# Edits to a minibinder against the rod shape-determining protein MreD

The target was MreD, a rod shape-determining membrane protein from a Gemmatimonadota bacterium. Its modelled binding site was mostly helical and mixed aliphatic and aromatic side chains with polar and charged ones.

Target sequence: MIGRAKEILAYSAVLFIFLYVWQFMQLSTFMGSGRDWIPNPTLSLMATSLVTGLFFDRLMDYTGLSAVKTAMTIGVVRILFYDVFGIMGGTQSASGAIVDIIFTLSLSYTAGKTYERVSRQI

Starting sequence of the 66-residue binder: PHYAAQYLFSKELFLFLREEEREKAAAANGGRSEEEEAELAAEDERRAPGFAIDLMFHQYLLHHAQ

Predicted complex (target, then binder):
């Protein structure tokens, strides 16, 4: 874990940037959010992104998968359950699904690829 | 929608992908001995609770952040 702090931070930074832009552009209206564990929304997002990055690294270690493959697996499952099943169940619109699919694939690929690029440094 | 179903599906998919990668690695090294197979099974059993917790929290935290 400590030896991979650089990679974890890079992954978490990508998460923070994408999610911050998503919330700023009000794209989150397609996804809904119920609760903050920290009252400050920006600090909550930073903390959540960092902790999520730590768990991502543990998932990679357990599965032995590449960072891109791990991240894309998470993204595809999310698309299936929120976008595909959401349209089928009436909880997701077609335009919302298209936006979410683009966002999810972009986030997943960028986060995983960034982890990999940082990992091969030096 | 079905948070529990999403978790269980992702868990099974990750396990499948892990085994696929292990089989590729084994093929590259000429296979695995019975001792190596037993060692992997023991490690998988030992790490199974940690994997479940890590996947559950990652999925929850990512969903919560969006």
């Amino acid at each position: 874990m400590i030896g991979r702090a650089k990679e974890i931070l890079a992954y978490s930074a990508v998460l923070f940037i994408f999610l911050y832009v998503w919330q700023f552009m009000q794209l989150s209206t397609f996804m809904g959010s119920g609760r903050d564990w920290i009252p400050n929304p920006t600090l909550s997002l930073m903390a959540t992104s960092l902790v999520t990055g730590l768990f991502f690294d543990r998932l990679m270690d357990y599965t032995g998968l590449s960072a891109v493959k791990t991240a894309m697996t998470i993204g595809v499952v999310r698309i299936l359950f929120y976008d595909v099943f959401g349209i089928m169940g009436g909880t997701q619109s077609a335009s919302g699904a298209i936006v979410d699919i683009i966002f999810t694939l972009s986030l997943s690929y960028t986060a995983g690829k960034t982890y990999e690029r940082v990992s091969r440094q030096i | 929608p079905h948070y529990a179903a999403q978790y269980l599906f992702s868990k099974e998919l990750f396990l499948f992908l892990r085994e696929e990668e292990r089989e590729k690695a084994a093929a590259a090294n000429g296979g695995r001995s019975e001792e190596e197979e037993a060692e992997l099974a023991a490690e998988d059993e030992r790490r199974a609770p940690g994997f479940a917790i890590d996947l559950m929290f990652h999925q929850y935290l990512l969903h919560h952040a969006q």

All structures and binding changes were computational predictions, and none was checked by experiment. Each variant was compared with the parent sequence, meaning the best design at that point.

## R to A at position 47 and L to K at position 55

The variant carrying A47 and K55 in the binder's second helix ranked worse. R47 had formed a salt bridge with target D61 and touched target Y62, while L55 had rested on target L59. The variant could not be placed reliably, so its contacts and each edit's role remained unknown.

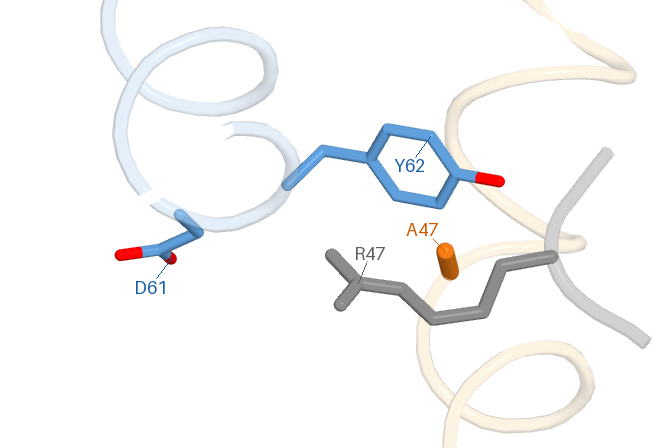
R to A at position 47 near target D61 and Y62, with the old side chain gray, the new one orange and target residues blue. Throughout, dashed lines are the polar contacts of just the one model drawn; the text counts only contacts that most of the models share.

## F to Y at position 9

Tyrosine at position 9, in the first helix, was predicted to impair binding. F9 had lain against target V77, L80 and F81. An added hydroxyl may have suited this nonpolar patch poorly, although no dependable model of the complex emerged.

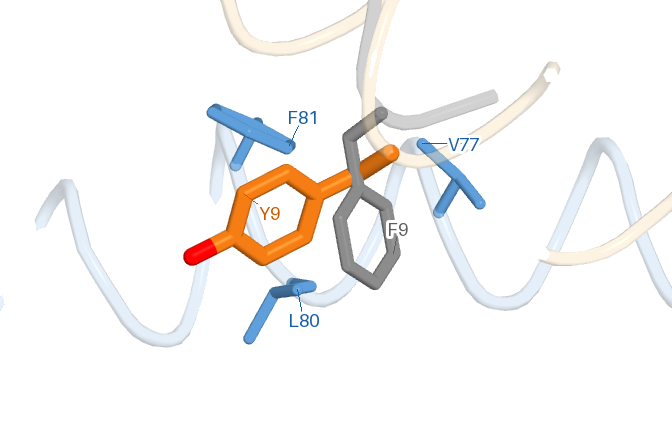
F to Y at position 9, with target V77, L80 and F81.

## F to L at position 51 and F to D at position 57

Introducing L51 and D57 left the ranking about level, and neither edit was kept. L51 retained the ring's contacts with target L59 and Y62 but not T63, and D57, like F57, touched target F55. Neither of these second-helix rings appeared essential.

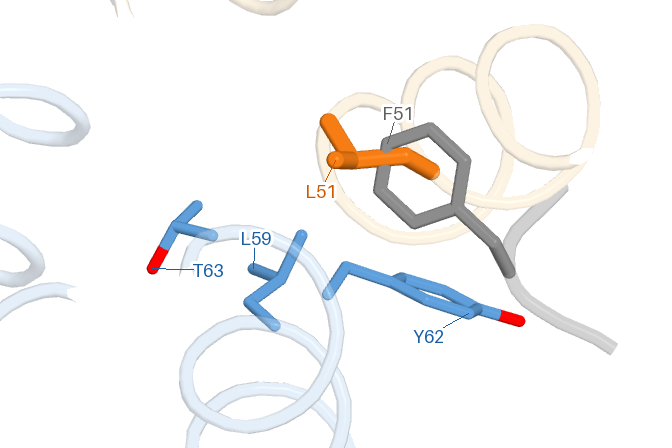
F to L at position 51, with target L59, Y62 and T63.

## E to K at position 12 and L to F at position 61

With K12 and F61, the variant ranked far better and became the parent sequence. Position 12, in the first helix, had no persistent target contact before or after. In the second helix, F61 met target T48, V51 and F55, as leucine had, but no longer T52. The larger ring may have filled this surface better, but its effect was not separated from the charge reversal.

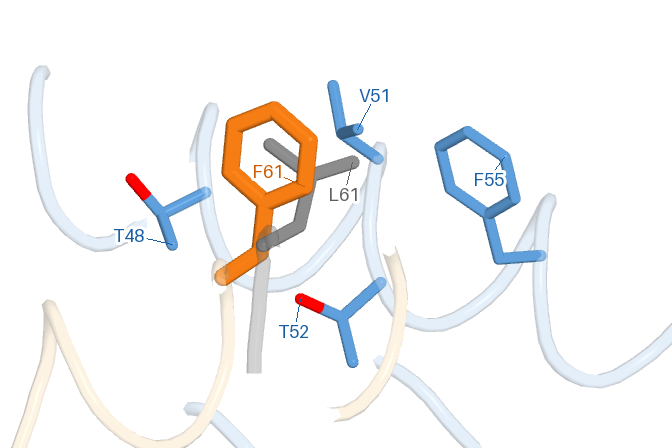
L to F at position 61, with target T48, V51, T52 and F55.

## F to K at position 9

Lysine at position 9 was predicted to destabilize the complex greatly. F9 had covered target L80 and F81, whereas K9 reached only F81, and binder H64 also lost contact with target R35. As with tyrosine, the patch seemed to disfavor added polarity.

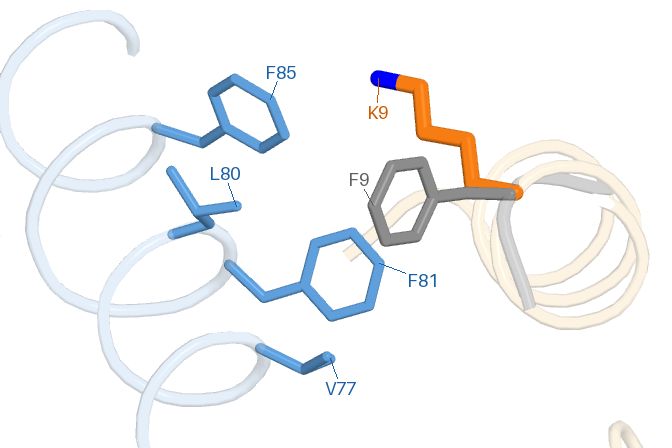
F to K at position 9, with target V77, L80, F81 and F85.

## L to W at position 62 and H to Q at position 63

W62 and Q63, late in the second helix, were together predicted to improve binding and were carried forward. Tryptophan kept leucine's contacts with target R78 and L107 and exchanged target L19 for T104. Glutamine stayed against target Y82 and added a hydrogen bond to target R78. The broader ring, the new bond or both could have supplied the gain.

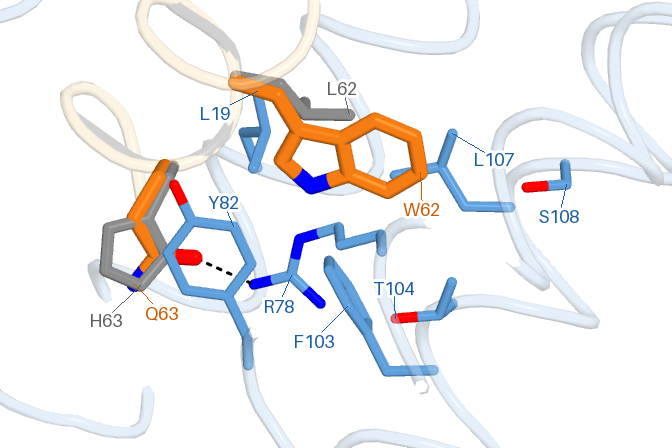
L to W at position 62 and H to Q at position 63, with target residues including R78, Y82, T104 and L107.

## L to K at position 13 and L to H at position 55

The combination of K13 and H55 ranked far worse. L13, in the first helix, had only grazed target T73 and V77, while L55 had sat against target L59 and I74. No reliable bound arrangement was found. Polar groups near these largely nonpolar residues were a plausible cause, though neither edit was tested alone.

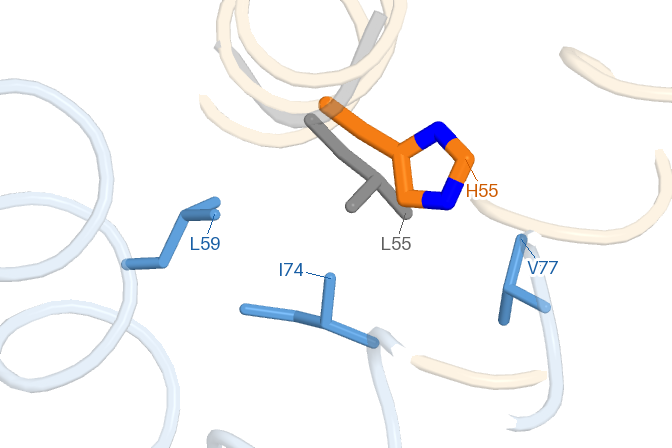
L to H at position 55, overlaid on the earlier design's pose, with target L59, I74 and V77.

## Q to E at position 63

Glutamate at position 63 left predicted binding essentially unchanged and was not adopted. The hydrogen bond to target R78 became a salt bridge, and contact with target Y82 persisted. A neutral partner apparently served the arginine as well as a charged one.

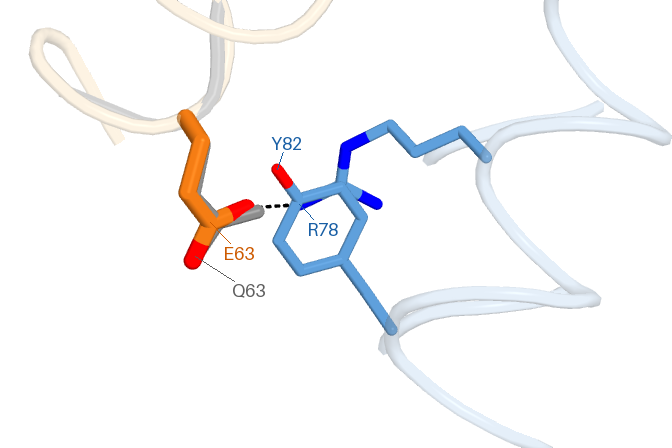
Q to E at position 63, with target R78 and Y82.

## L to A at position 17

Shortening L17 to alanine was predicted to impair binding severely. Leucine had extended from the first helix to L65 in a target loop, whereas alanine made no lasting target contact. This suggested that nonpolar reach toward the loop mattered.

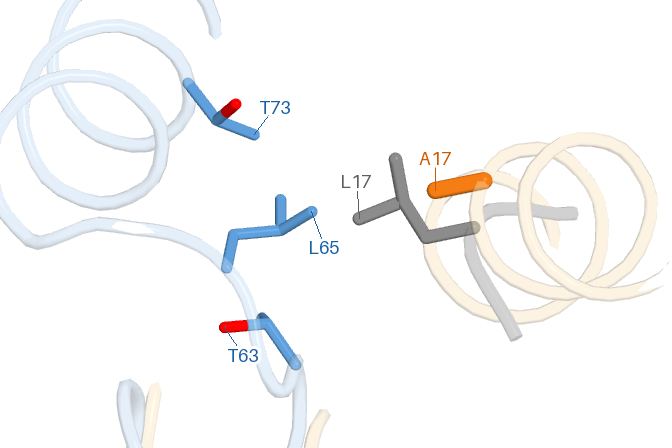
L to A at position 17, with target T63, L65 and T73.

## Q to L at position 59

Leucine at binder position 59 was predicted to stabilize the complex, and this variant became the parent sequence. Glutamine's hydrogen bond to the backbone of target I74 disappeared, but packing against target R78 remained. Binder P1 gained contact with target Y82, and binder L55 with target V77. Leucine may have better matched the aliphatic stem of the arginine.

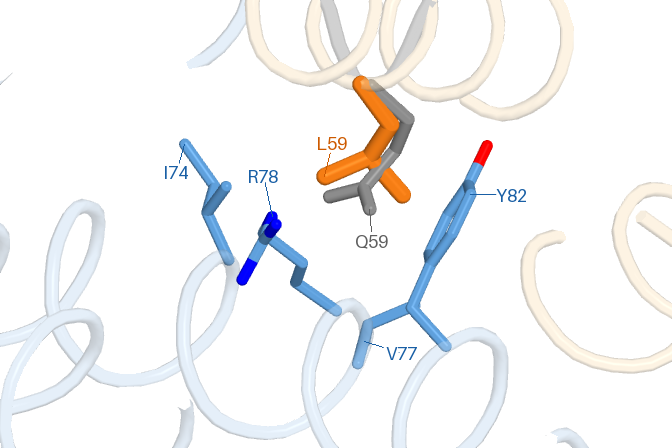
Q to L at position 59, with target I74, V77, R78 and Y82.

## F to T at position 14

The variant with threonine at position 14 ranked far worse. F14, in the first helix, had leaned on target Y62, but T14 found no consistent partner. The short polar side chain probably could not replace the ring's packing.

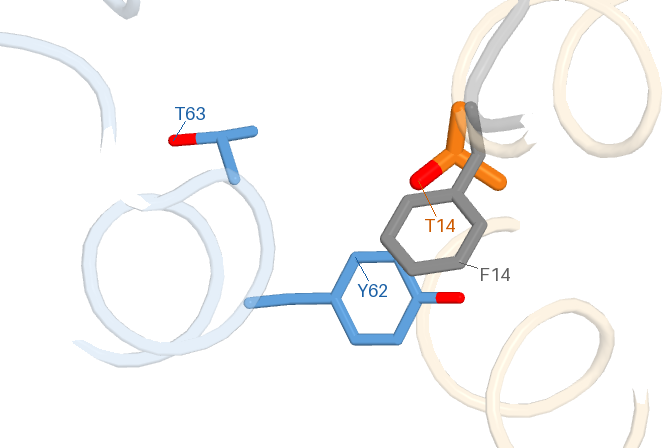
F to T at position 14, with target Y62 and T63.

## D to A at position 54 and L to V at position 55

Placing A54 and V55 in the second helix was predicted to destabilize the complex strongly. D54 had made a salt bridge to target R58 and a hydrogen bond to target Y62, and had also touched target F55. Alanine met only target L59. V55 kept target L59 but lost target I74 and V77. Both the polar and the nonpolar losses could have contributed.

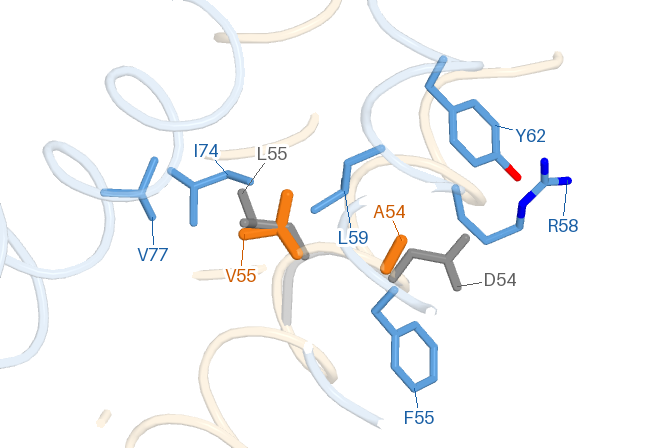
D to A at position 54 and L to V at position 55, with target F55, R58, L59, Y62, I74 and V77.

## L to R at position 55 and H to Q at position 64

Pairing R55 with Q64 gave a far worse ranking. Arginine lost target L59 but remained against target I74 and V77, presumably a poor setting for a charge. Q64 only brushed target R35, where histidine had packed, and binder F14 and F51 both lost target Y62. The cost could not be assigned to one edit.

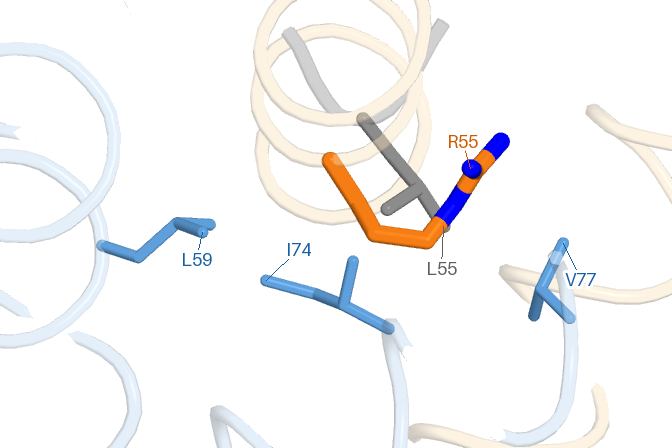
L to R at position 55, with target L59, I74 and V77.

## A to F at position 5

Phenylalanine at position 5 ranked about the same as alanine and was not retained. A5, early in the first helix, had scarcely reached target F81, whereas the ring engaged target F81 and F85. Losses elsewhere, including the contact between binder L17 and target L65, may have offset this.

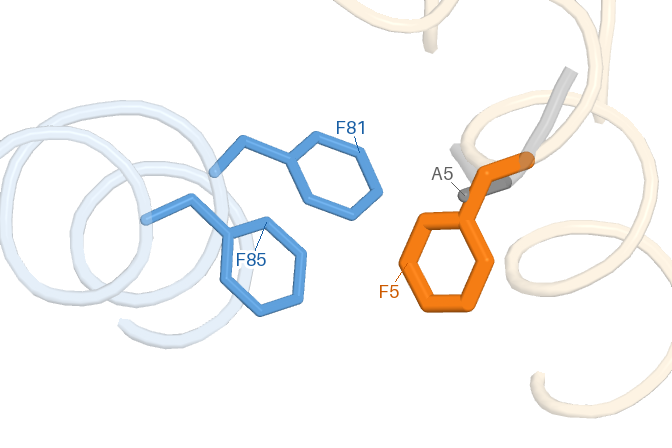
A to F at position 5, with target F81 and F85.

## F to M at position 9 and Q to E at position 63

Together, M9 and E63 made little difference to predicted binding, so the parent sequence stood. Methionine preserved the contacts with target L80 and F81 and added target F85, while E63 again formed a salt bridge with target R78. Since glutamate alone had changed little earlier, position 9 appeared to need nonpolar bulk more than a ring.

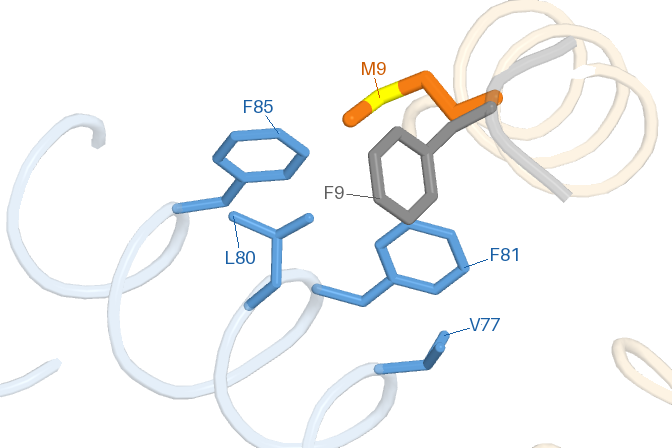
F to M at position 9, with target V77, L80, F81 and F85.

## R to S at position 18 and A to D at position 65

The variant bearing S18 and D65 ranked far worse. In the first helix, serine kept arginine's hydrogen bond to the backbone of target T63 but lost the packing there. At the end of the second helix, A65 had touched target T48 and made a backbone hydrogen bond to target Q23. Aspartate instead hydrogen-bonded to target T48 and T52 and lay against target L19 and L45. A charge beside these leucines, or the reduced packing at position 18, may have outweighed the new bonds.

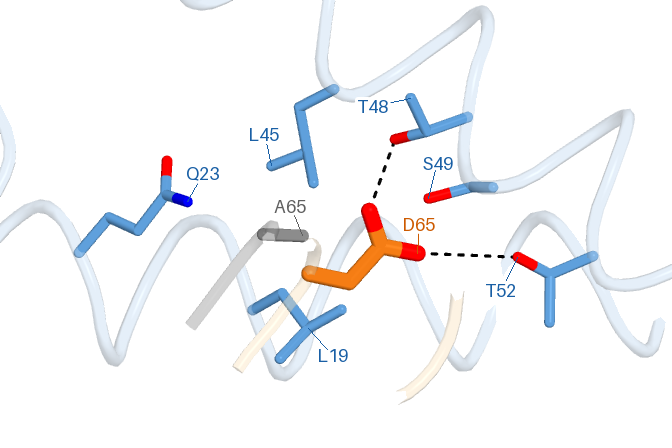
A to D at position 65, with target L19, Q23, L45, T48, S49 and T52.

## The final design and what the predictions favored

The best design ranked far better than the start. It carried E to K at position 12, Q to L at position 59, L to F at position 61, L to W at position 62 and H to Q at position 63.

Final sequence: PHYAAQYLFSKKLFLFLREEEREKAAAANGGRSEEEEAELAAEDERRAPGFAIDLMFHLYFWQHAQ

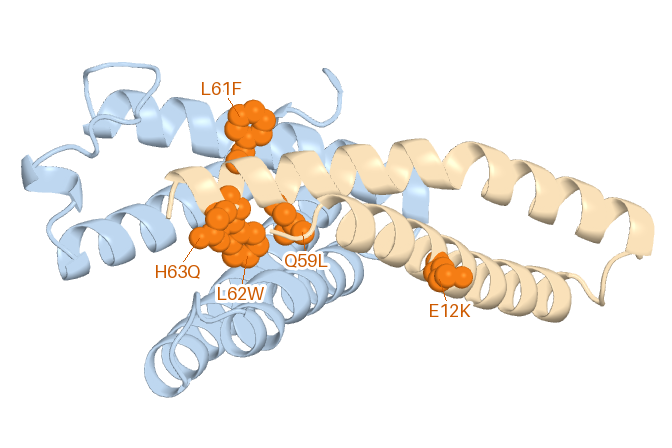
The final complex, with the target pale blue, the binder pale orange and side chains that differ from the start as orange spheres.

On the binder's first helix, the predictions favored substantial nonpolar side chains: phenylalanine or methionine at position 9 against target L80 and F81, phenylalanine at 14 against target Y62, and leucine at 17 against target L65.

On the second helix, they favored binder D54 beside target R58 and Y62, and binder L55 on target L59, I74 and V77. Every variant that replaced L55 ranked worse or far worse, although each carried a second edit. Leucine was preferred to glutamine at binder position 59. Aromatic residues at 61 and 62 and a polar partner for target R78 at 63, where glutamine and glutamate ranked alike, arrived through paired edits, so their individual value was less certain. Binder H58 and Q66 made extensive contacts but were never varied.

The predictions argued against polarity at position 9 and small side chains at 14 and 17. More tentatively, they disfavored removing the acid at 54, placing polar or shorter residues at 55, and combining serine at 18 with aspartate at 65.